Shaping a nanobody against a DUF3906 family protein

A methionine offers its flexible, oily side chain from a target loop otherwise rich in charged residues, with a strand on one side and a helix on the other. This is the site on a DUF3906 family protein from Bacillota where our 119-residue nanobody is modelled. All structures and statements about binding here come from prediction, and none from measurement.

Target sequence: MRRIQFACLEQTIHFTMKEDIPHDEAQHYLRLEVEEYKNRMQAKRVKHRVLEEIEQPDGTILLKIKKQYNAYPCGTYLED

Starting nanobody: QVQLVESGGGLVQAGGSLRLSCAASGSSLSFKSMGWYRQAPGKQRELVAAITFSGRTKYADSVKGRFTISRDNAKNTVYLQMNSLKPGDTAVYYCNLRSVFSYDDDEYWGQGTQVTVSS

Predicted structure:
Amino acid sequence: MRRIQFACLEQTIHFTMKEDIPHDEAQHYLRLEVEEYKNRMQAKRVKHRVLEEIEQPDGTILLKIKKQYNAYPCGTYLED
Amino acid sequence: QVQLVESGGGLVQAGGSLRLSCAASGSSLSFKSMGWYRQAPGKQRELVAAITFSGRTKYADSVKGRFTISRDNAKNTVYLQMNSLKPGDTAVYYCNLRSVFSYDDDEYWGQGTQVTVSS
Repeated sequence: MRRIQFACLEQTIHFTMKEDIPHDEAQHYLRLEVEEYKNRMQAKRVKHRVLEEIEQPDGTILLKIKKQYNAYPCGTYLED
Repeated sequence: QVQLVESGGGLVQAGGSLRLSCAASGSSLSFKSMGWYRQAPGKQRELVAAITFSGRTKYADSVKGRFTISRDNAKNTVYLQMNSLKPGDTAVYYCNLRSVFSYDDDEYWGQGTQVTVSS
């Protein structure tokens, strides 16, 4: 019997570039990467719920998400 | 799952040339920065050359004009052309791959290839 019955990870992920490139060009790449990030979770069958996706004035993106942690059942954590 | 395999190292006389290759598997080079680092015995690993996903390059001052980094995305390979080699270039050369996105802190290294420059 596992000691942990249910777990869920809540994250705010700041999508930025490591390299110095123009903000509008960076924003384009960041939008593509946010979608690919979500697609990878779906493809790996990681249960998840996107809470917010915020495009900031500086061209960066905040992704607020709840997701399955370490294959633990999520219980009701994804419902809130 | 991502692997980097360096090749092309060896023994060469001063003034000679070598071409290093780094083949990547398990990842495409899209939105990746690639670089070559080197480490001599008793010294810290140092950047030699880097190339961004868009092709912009950066070189250590000690190798400018002598070394050229390039990438071939179709072959999933990065190269380091080393000309006018000096004994001070003797080191283990490592290939490096990392994402251009800050949230992704994954970084991959090859096993290294020895370059020895004799006088």

Residues are numbered sequentially along each chain, without an antibody numbering scheme. In the starting model, binder residues 99 to 104, in the CDR3 loop, meet target residues T16 to K18 and reach the neighboring strand and helix. CDR1 and CDR2 lie against target E19 and Y29, with CDR2 also touching the methionine, M17. Each trial makes two substitutions in the parent, meaning the best binder so far, and is compared with it.

1. Q: What happens with F53W in CDR2 and Y103K in CDR3? A: Computed binding goes down sharply, and the binder can no longer be placed reliably. In the parent, F53 rests against target M17, E19 and Y29. Binder Y103 lies against target I13, F15, E33 and Y37 and hydrogen-bonds to E33 and R40. Lysine could pair with E33 but has no ring for the hydrophobic residues, while tryptophan may crowd its site. Either could be responsible.

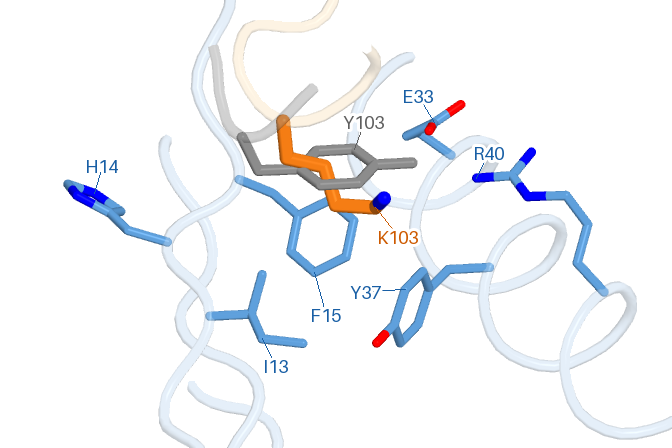
Y103K near target I13, F15, E33, Y37 and R40, with the old side chain gray, the new one orange and the target's residues blue. The close-ups each come from a single predicted structure, whose polar contacts are dashed; only those that persist from model to model count as bonds in the text.

2. Q: How does CDR1 take two tyrosines, F31Y and S33Y? A: The pair is strongly disfavored by the calculation. Binder F31 touches target Y29 in the parent, and binder S33 hydrogen-bonds to target E19. One substitution adds a hydroxyl and the other a whole ring, so crowding is conceivable, but the variant yields no trustworthy complex to inspect.

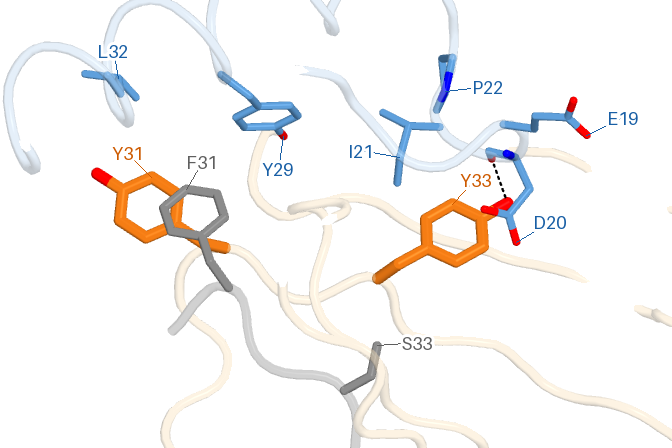
F31Y and S33Y with target E19, I21, Y29 and L32.

3. Q: What about T52S and S54P, both in CDR2? A: The modelled interaction gets stronger, and this variant becomes the parent. Where binder T52 simply leans on target E19, S52 makes a hydrogen bond to it. Binder P54 grazes target E25, from a position that had no steady contact, while binder F53 loses touch with target M17. The new hydrogen bond may help, as may a loop stiffened by proline; the trial cannot separate them.

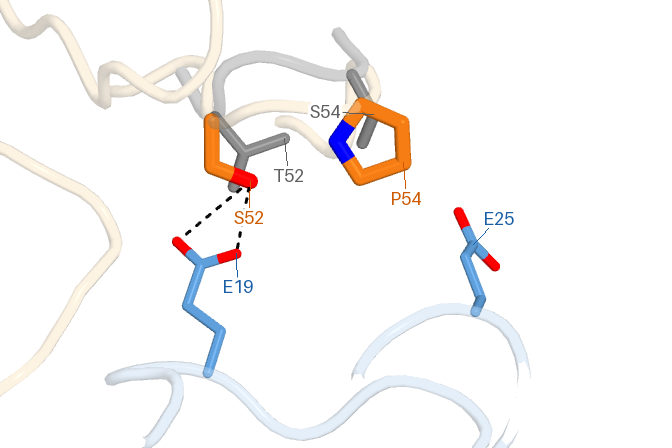
T52S and S54P with target E19 and E25.

4. Q: Where do F101L and S102G, in the middle of CDR3, lead? A: Computed binding goes down. Binder F101 nestles among target M17, Y29, L30 and E33, whereas leucine reaches only E33. Glycine keeps the backbone hydrogen bond with target T16 but gives up serine's other bonds to T16, M17 and K18. Binder Y103 also stops lying against target E33. New contacts from binder F31 to target E33 and binder V100 to target E19 apparently do not compensate.

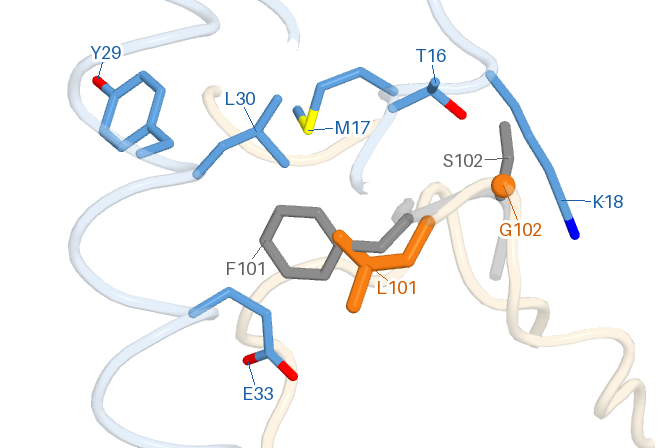
F101L and S102G with target T16, M17, K18, Y29, L30 and E33.

5. Q: Suppose CDR3 receives V100L and F101D instead? A: This is predicted to be very harmful, and no dependable pose emerges. Binder V100 touches target M17 and forms a backbone hydrogen bond with target K18, an arrangement that valine's preference for extended backbones may support. Aspartate at 101 would put a negative charge beside hydrophobic residues and target E33, a likely cost, though the leucine may contribute.

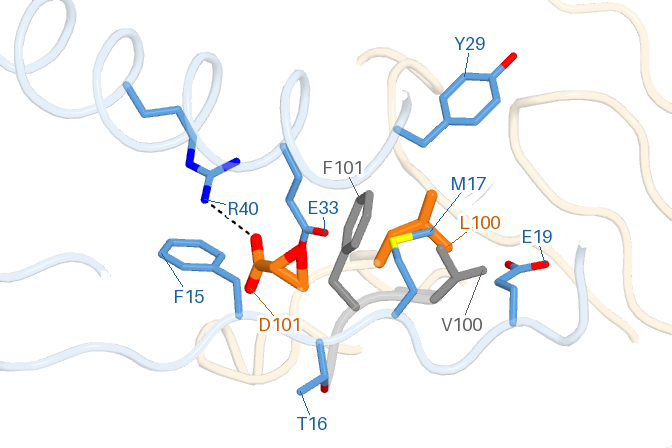
V100L and F101D with target T16, M17, Y29 and E33.

6. Q: What follows from two glycines in CDR3, S99G and Y103G? A: The modelled interaction gets much weaker, leaving the binder's position uncertain. Binder S99 bonds to target K18 through its backbone, which glycine could in principle still do. At 103, however, both the ring and its hydroxyl disappear. Two glycines may also make the loop more costly to hold in one shape.

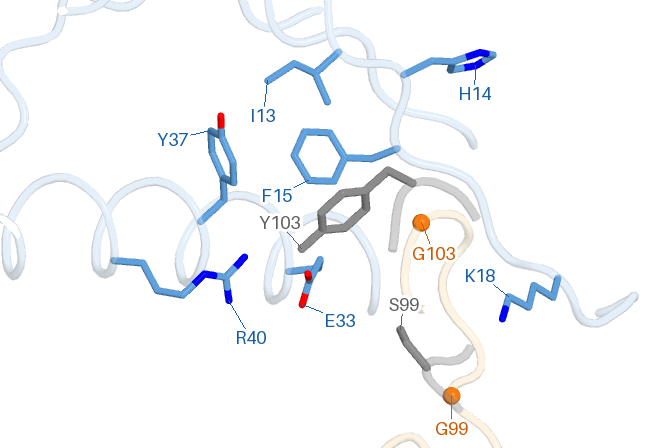
S99G and Y103G with target I13, F15, K18, E33, Y37 and R40.

7. Q: How do K32Y in CDR1 and S102T in CDR3 fare? A: Together they are computed to be unfavorable. Neither lysine nor tyrosine at binder position 32 holds a steady target contact. Binder T102 keeps hydrogen bonds to target T16 and adds one to its backbone; it rests against target K18 in place of serine's bonds to the M17 and K18 backbone. This exchange does not clearly explain the decline.

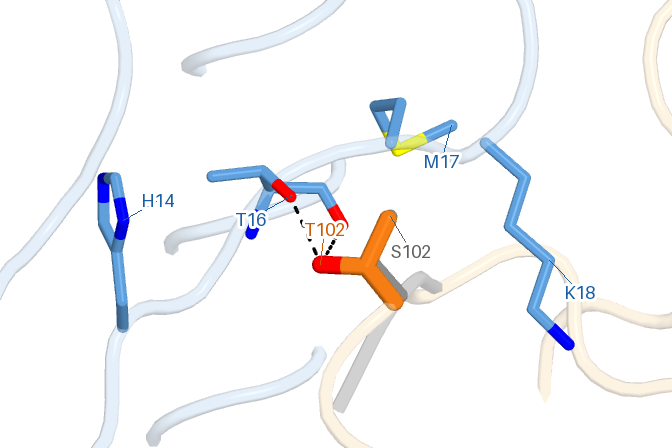
S102T with target H14, T16, M17 and K18.

8. Q: And S33Y in CDR1 with Y103H in CDR3? A: The calculation disfavors this variant. Binder S33 only brushes target E19 in the current parent, while Y33 lies against K18 and E19 and hydrogen-bonds to E19. Binder H103 retains target I13, F15 and E33, including a hydrogen bond to E33, but loses Y37 and R40. The shorter reach of histidine plausibly outweighs the added CDR1 contacts.

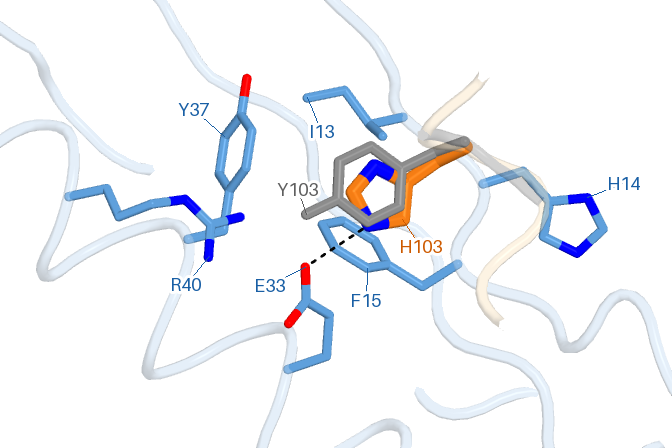
Y103H with target I13, F15, E33, Y37 and R40.

9. Q: What comes of S99K and V100W, side by side in CDR3? A: Computed binding falls steeply, with no convincing placement on the target. Both binder positions hydrogen-bond to target K18 through their backbones in the parent, which requires a close approach. A bulky tryptophan by target M17 could prevent that, and lysine brings a positive charge toward target K18 and R40.

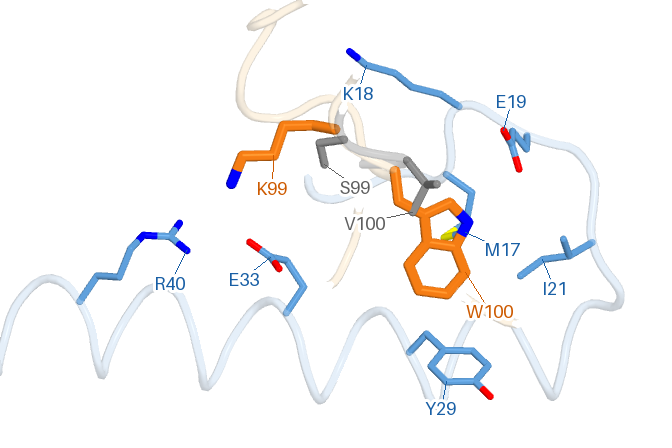
S99K and V100W with target M17, K18, E33 and R40.

10. Q: What do Y103F and D104E do to CDR3? A: They are computed to be highly unfavorable, and the pose becomes unreliable. Phenylalanine keeps the ring but lacks the hydroxyl for hydrogen bonding to target E33 and R40. Glutamate keeps the charge but lengthens binder residue 104, whose backbone bonds to target K18. The hydroxyl is a natural suspect, although a change in loop shape is also possible.

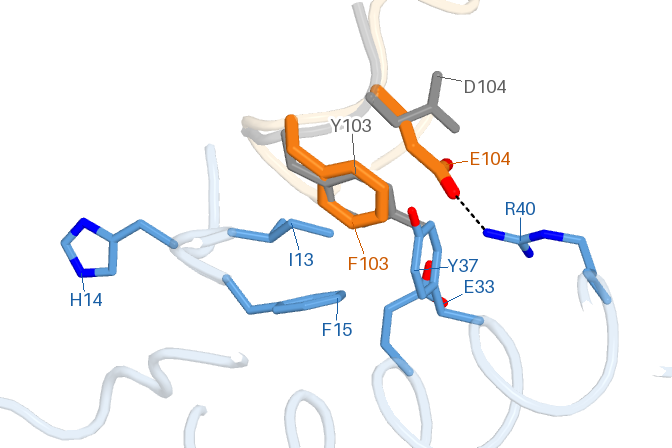
Y103F and D104E with target I13, F15, E33, Y37 and R40.

11. Q: How does CDR3 respond to S99E with F101L? A: The modelled interaction becomes far weaker, and no well-defined complex remains. Leucine at 101 still allowed a pose in trial 4, though with less contact than phenylalanine. Here it comes with a longer, acidic residue at binder position 99, which might repel target E33 or disturb the backbone bond to target K18.

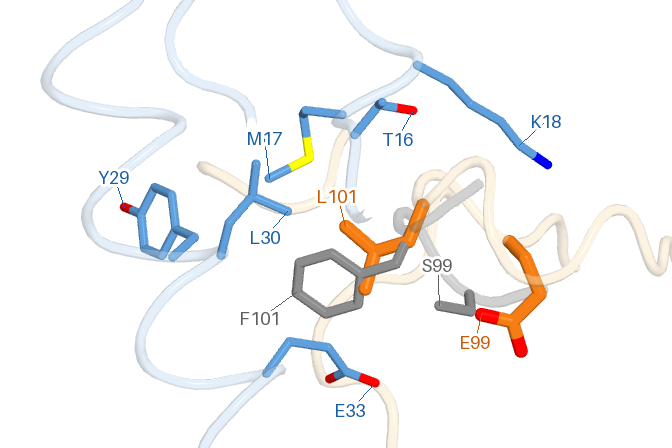
S99E and F101L with target M17, K18, Y29, L30 and E33.

12. Q: What is the effect of S33G in CDR1 and S99R in CDR3? A: Computed binding goes down a long way. Binder G33 skims target E19 much as serine does. Binder R99 keeps the backbone bond to target K18 and gains a salt bridge with target E33, but it also sits close to positively charged target R40. Meanwhile binder S52 loses its hydrogen bond to target E19. A salt bridge can evidently come with costs that exceed its benefit.

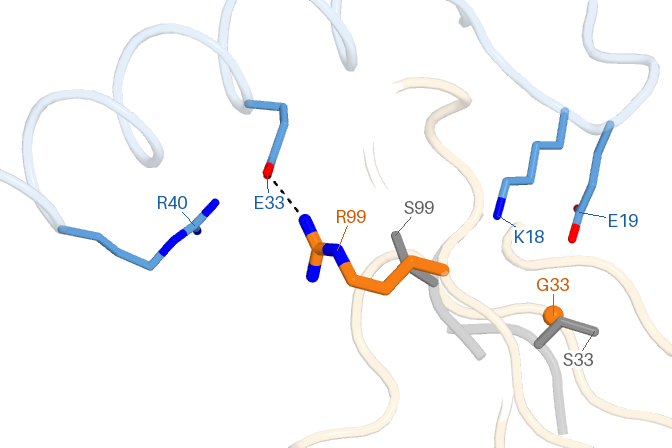
S33G and S99R with target K18, E19, E33 and R40.

13. Q: What if CDR1 takes S33K and CDR3 takes V100D? A: The combination is predicted to be severely harmful, and the model cannot settle on a pose. On paper, the lysine could pair with target E19 and the aspartate with target K18. Yet aspartate replaces a hydrophobic neighbor of target M17, and charged groups pay to shed their water, which may explain the loss.

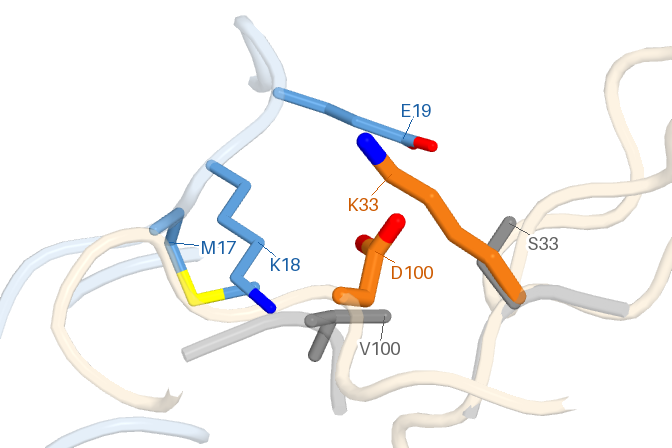
S33K and V100D with target M17, K18 and E19, the variant laid onto the parent's pose.

14. Q: What results from F101D and Y103A in CDR3? A: The calculation strongly disfavors them and gives no credible docking. The loop loses the ring that meets target M17, Y29 and L30, along with the one that meets target I13, F15 and Y37. Neither aspartate nor alanine is likely to cover those surfaces as well.

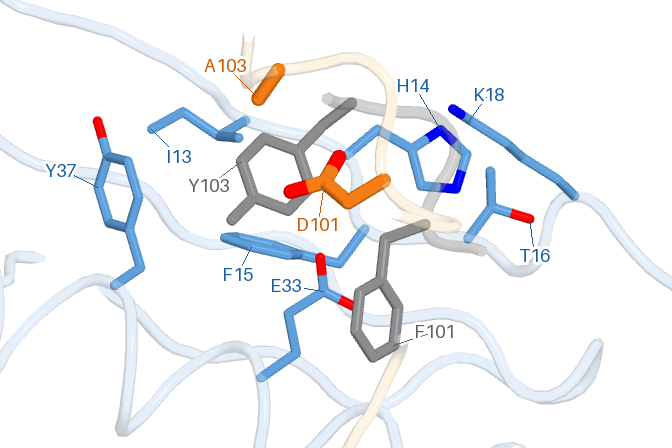
F101D and Y103A with target I13, F15, E33 and Y37.

15. Q: How about S30R in CDR1 and F53I in CDR2? A: Computed binding goes up, and both substitutions pass into the new parent. Binder F53 touches only target Y29 by this stage, whereas I53 touches both Y29 and M17. A branched aliphatic side chain may fit this spot better than a flat ring. Binder position 30 has no lasting target contact before or after, though arginine could act indirectly on this acidic site.

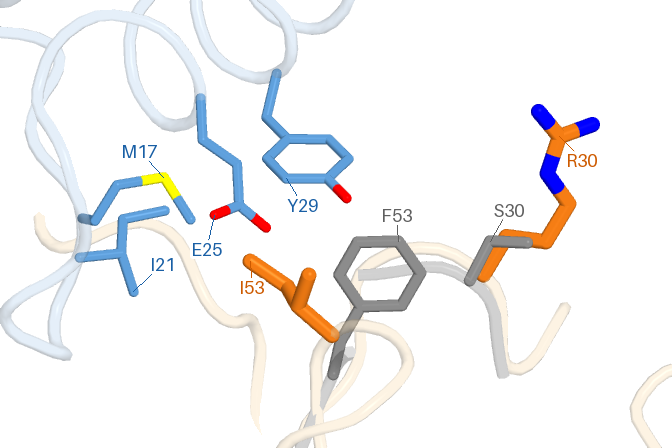
S30R and F53I with target M17, I21, E25 and Y29.

16. Q: What happens with two serines in CDR3, F101S and D104S? A: The modelled interaction weakens greatly, and the binder has no secure placement. Serine is probably too small and polar to fill the space among target M17, Y29, L30 and E33. At binder position 104 the backbone bond to target K18 remains chemically possible, but the aspartate's charge and any support it gives the loop are gone.

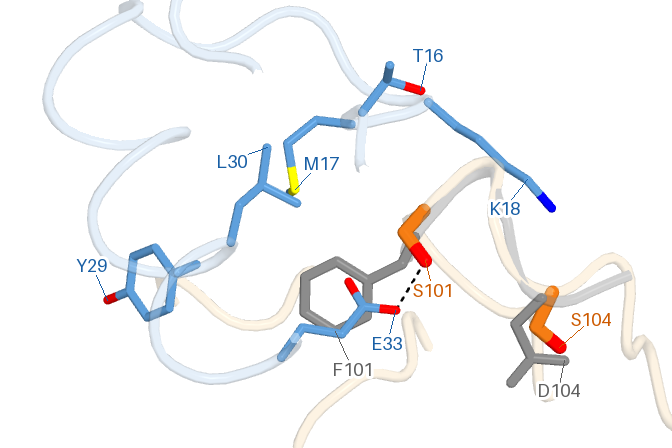
F101S and D104S with target M17, K18, Y29, L30 and E33.

17. Q: What does G55H in CDR2 give alongside S102T in CDR3? A: The pair is predicted to be helpful and is kept. Binder T102 makes the same contacts with target T16 and K18 as in trial 7. Binder position 55 has no steady partner as either residue, and binder I53 loses target M17. The contacts leave the gain unexplained. Since S102T appears in both a decline and an improvement, the accompanying substitution or the changed parent probably matters.

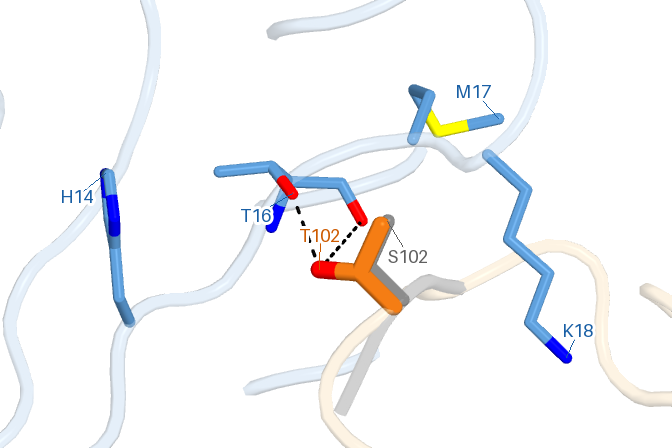
S102T with target H14, T16, M17 and K18.

The best design overall comes from trial 17 and carries S30R, T52S, F53I, S54P, G55H and S102T. Its computed binding is far stronger than that of the start, and its interface is predicted with confidence.

Final nanobody: QVQLVESGGGLVQAGGSLRLSCAASGSSLRFKSMGWYRQAPGKQRELVAAISIPHRTKYADSVKGRFTISRDNAKNTVYLQMNSLKPGDTAVYYCNLRSVFTYDDDEYWGQGTQVTVSS

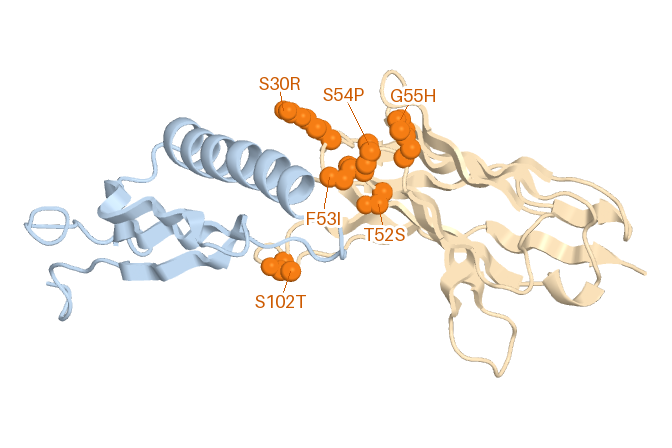
The whole final complex, with the target pale blue, the binder pale orange and the side chains that differ from the start as orange spheres.

What does this target want? The predictions favor a CDR3 whose backbone hydrogen-bonds to target T16 and K18, with serine at binder position 99, valine at 100, a small hydroxyl residue at 102 and aspartate at 104. They favor binder F101 among target M17, Y29, L30 and E33, and binder Y103 spanning target I13, F15 and Y37 while bonding to E33 and R40.

Around that core, the best model has binder S52 bonding to target E19, binder F31 and I53 against target Y29, and binder R56 in a salt bridge with target E25. The improvements all include a CDR2 substitution, although paired changes leave individual contributions uncertain. The predictions argue against variants that replace either F101 or Y103, put a charge at 99 or 100, or add bulk at 100, even where an opposite charge on the target looks inviting.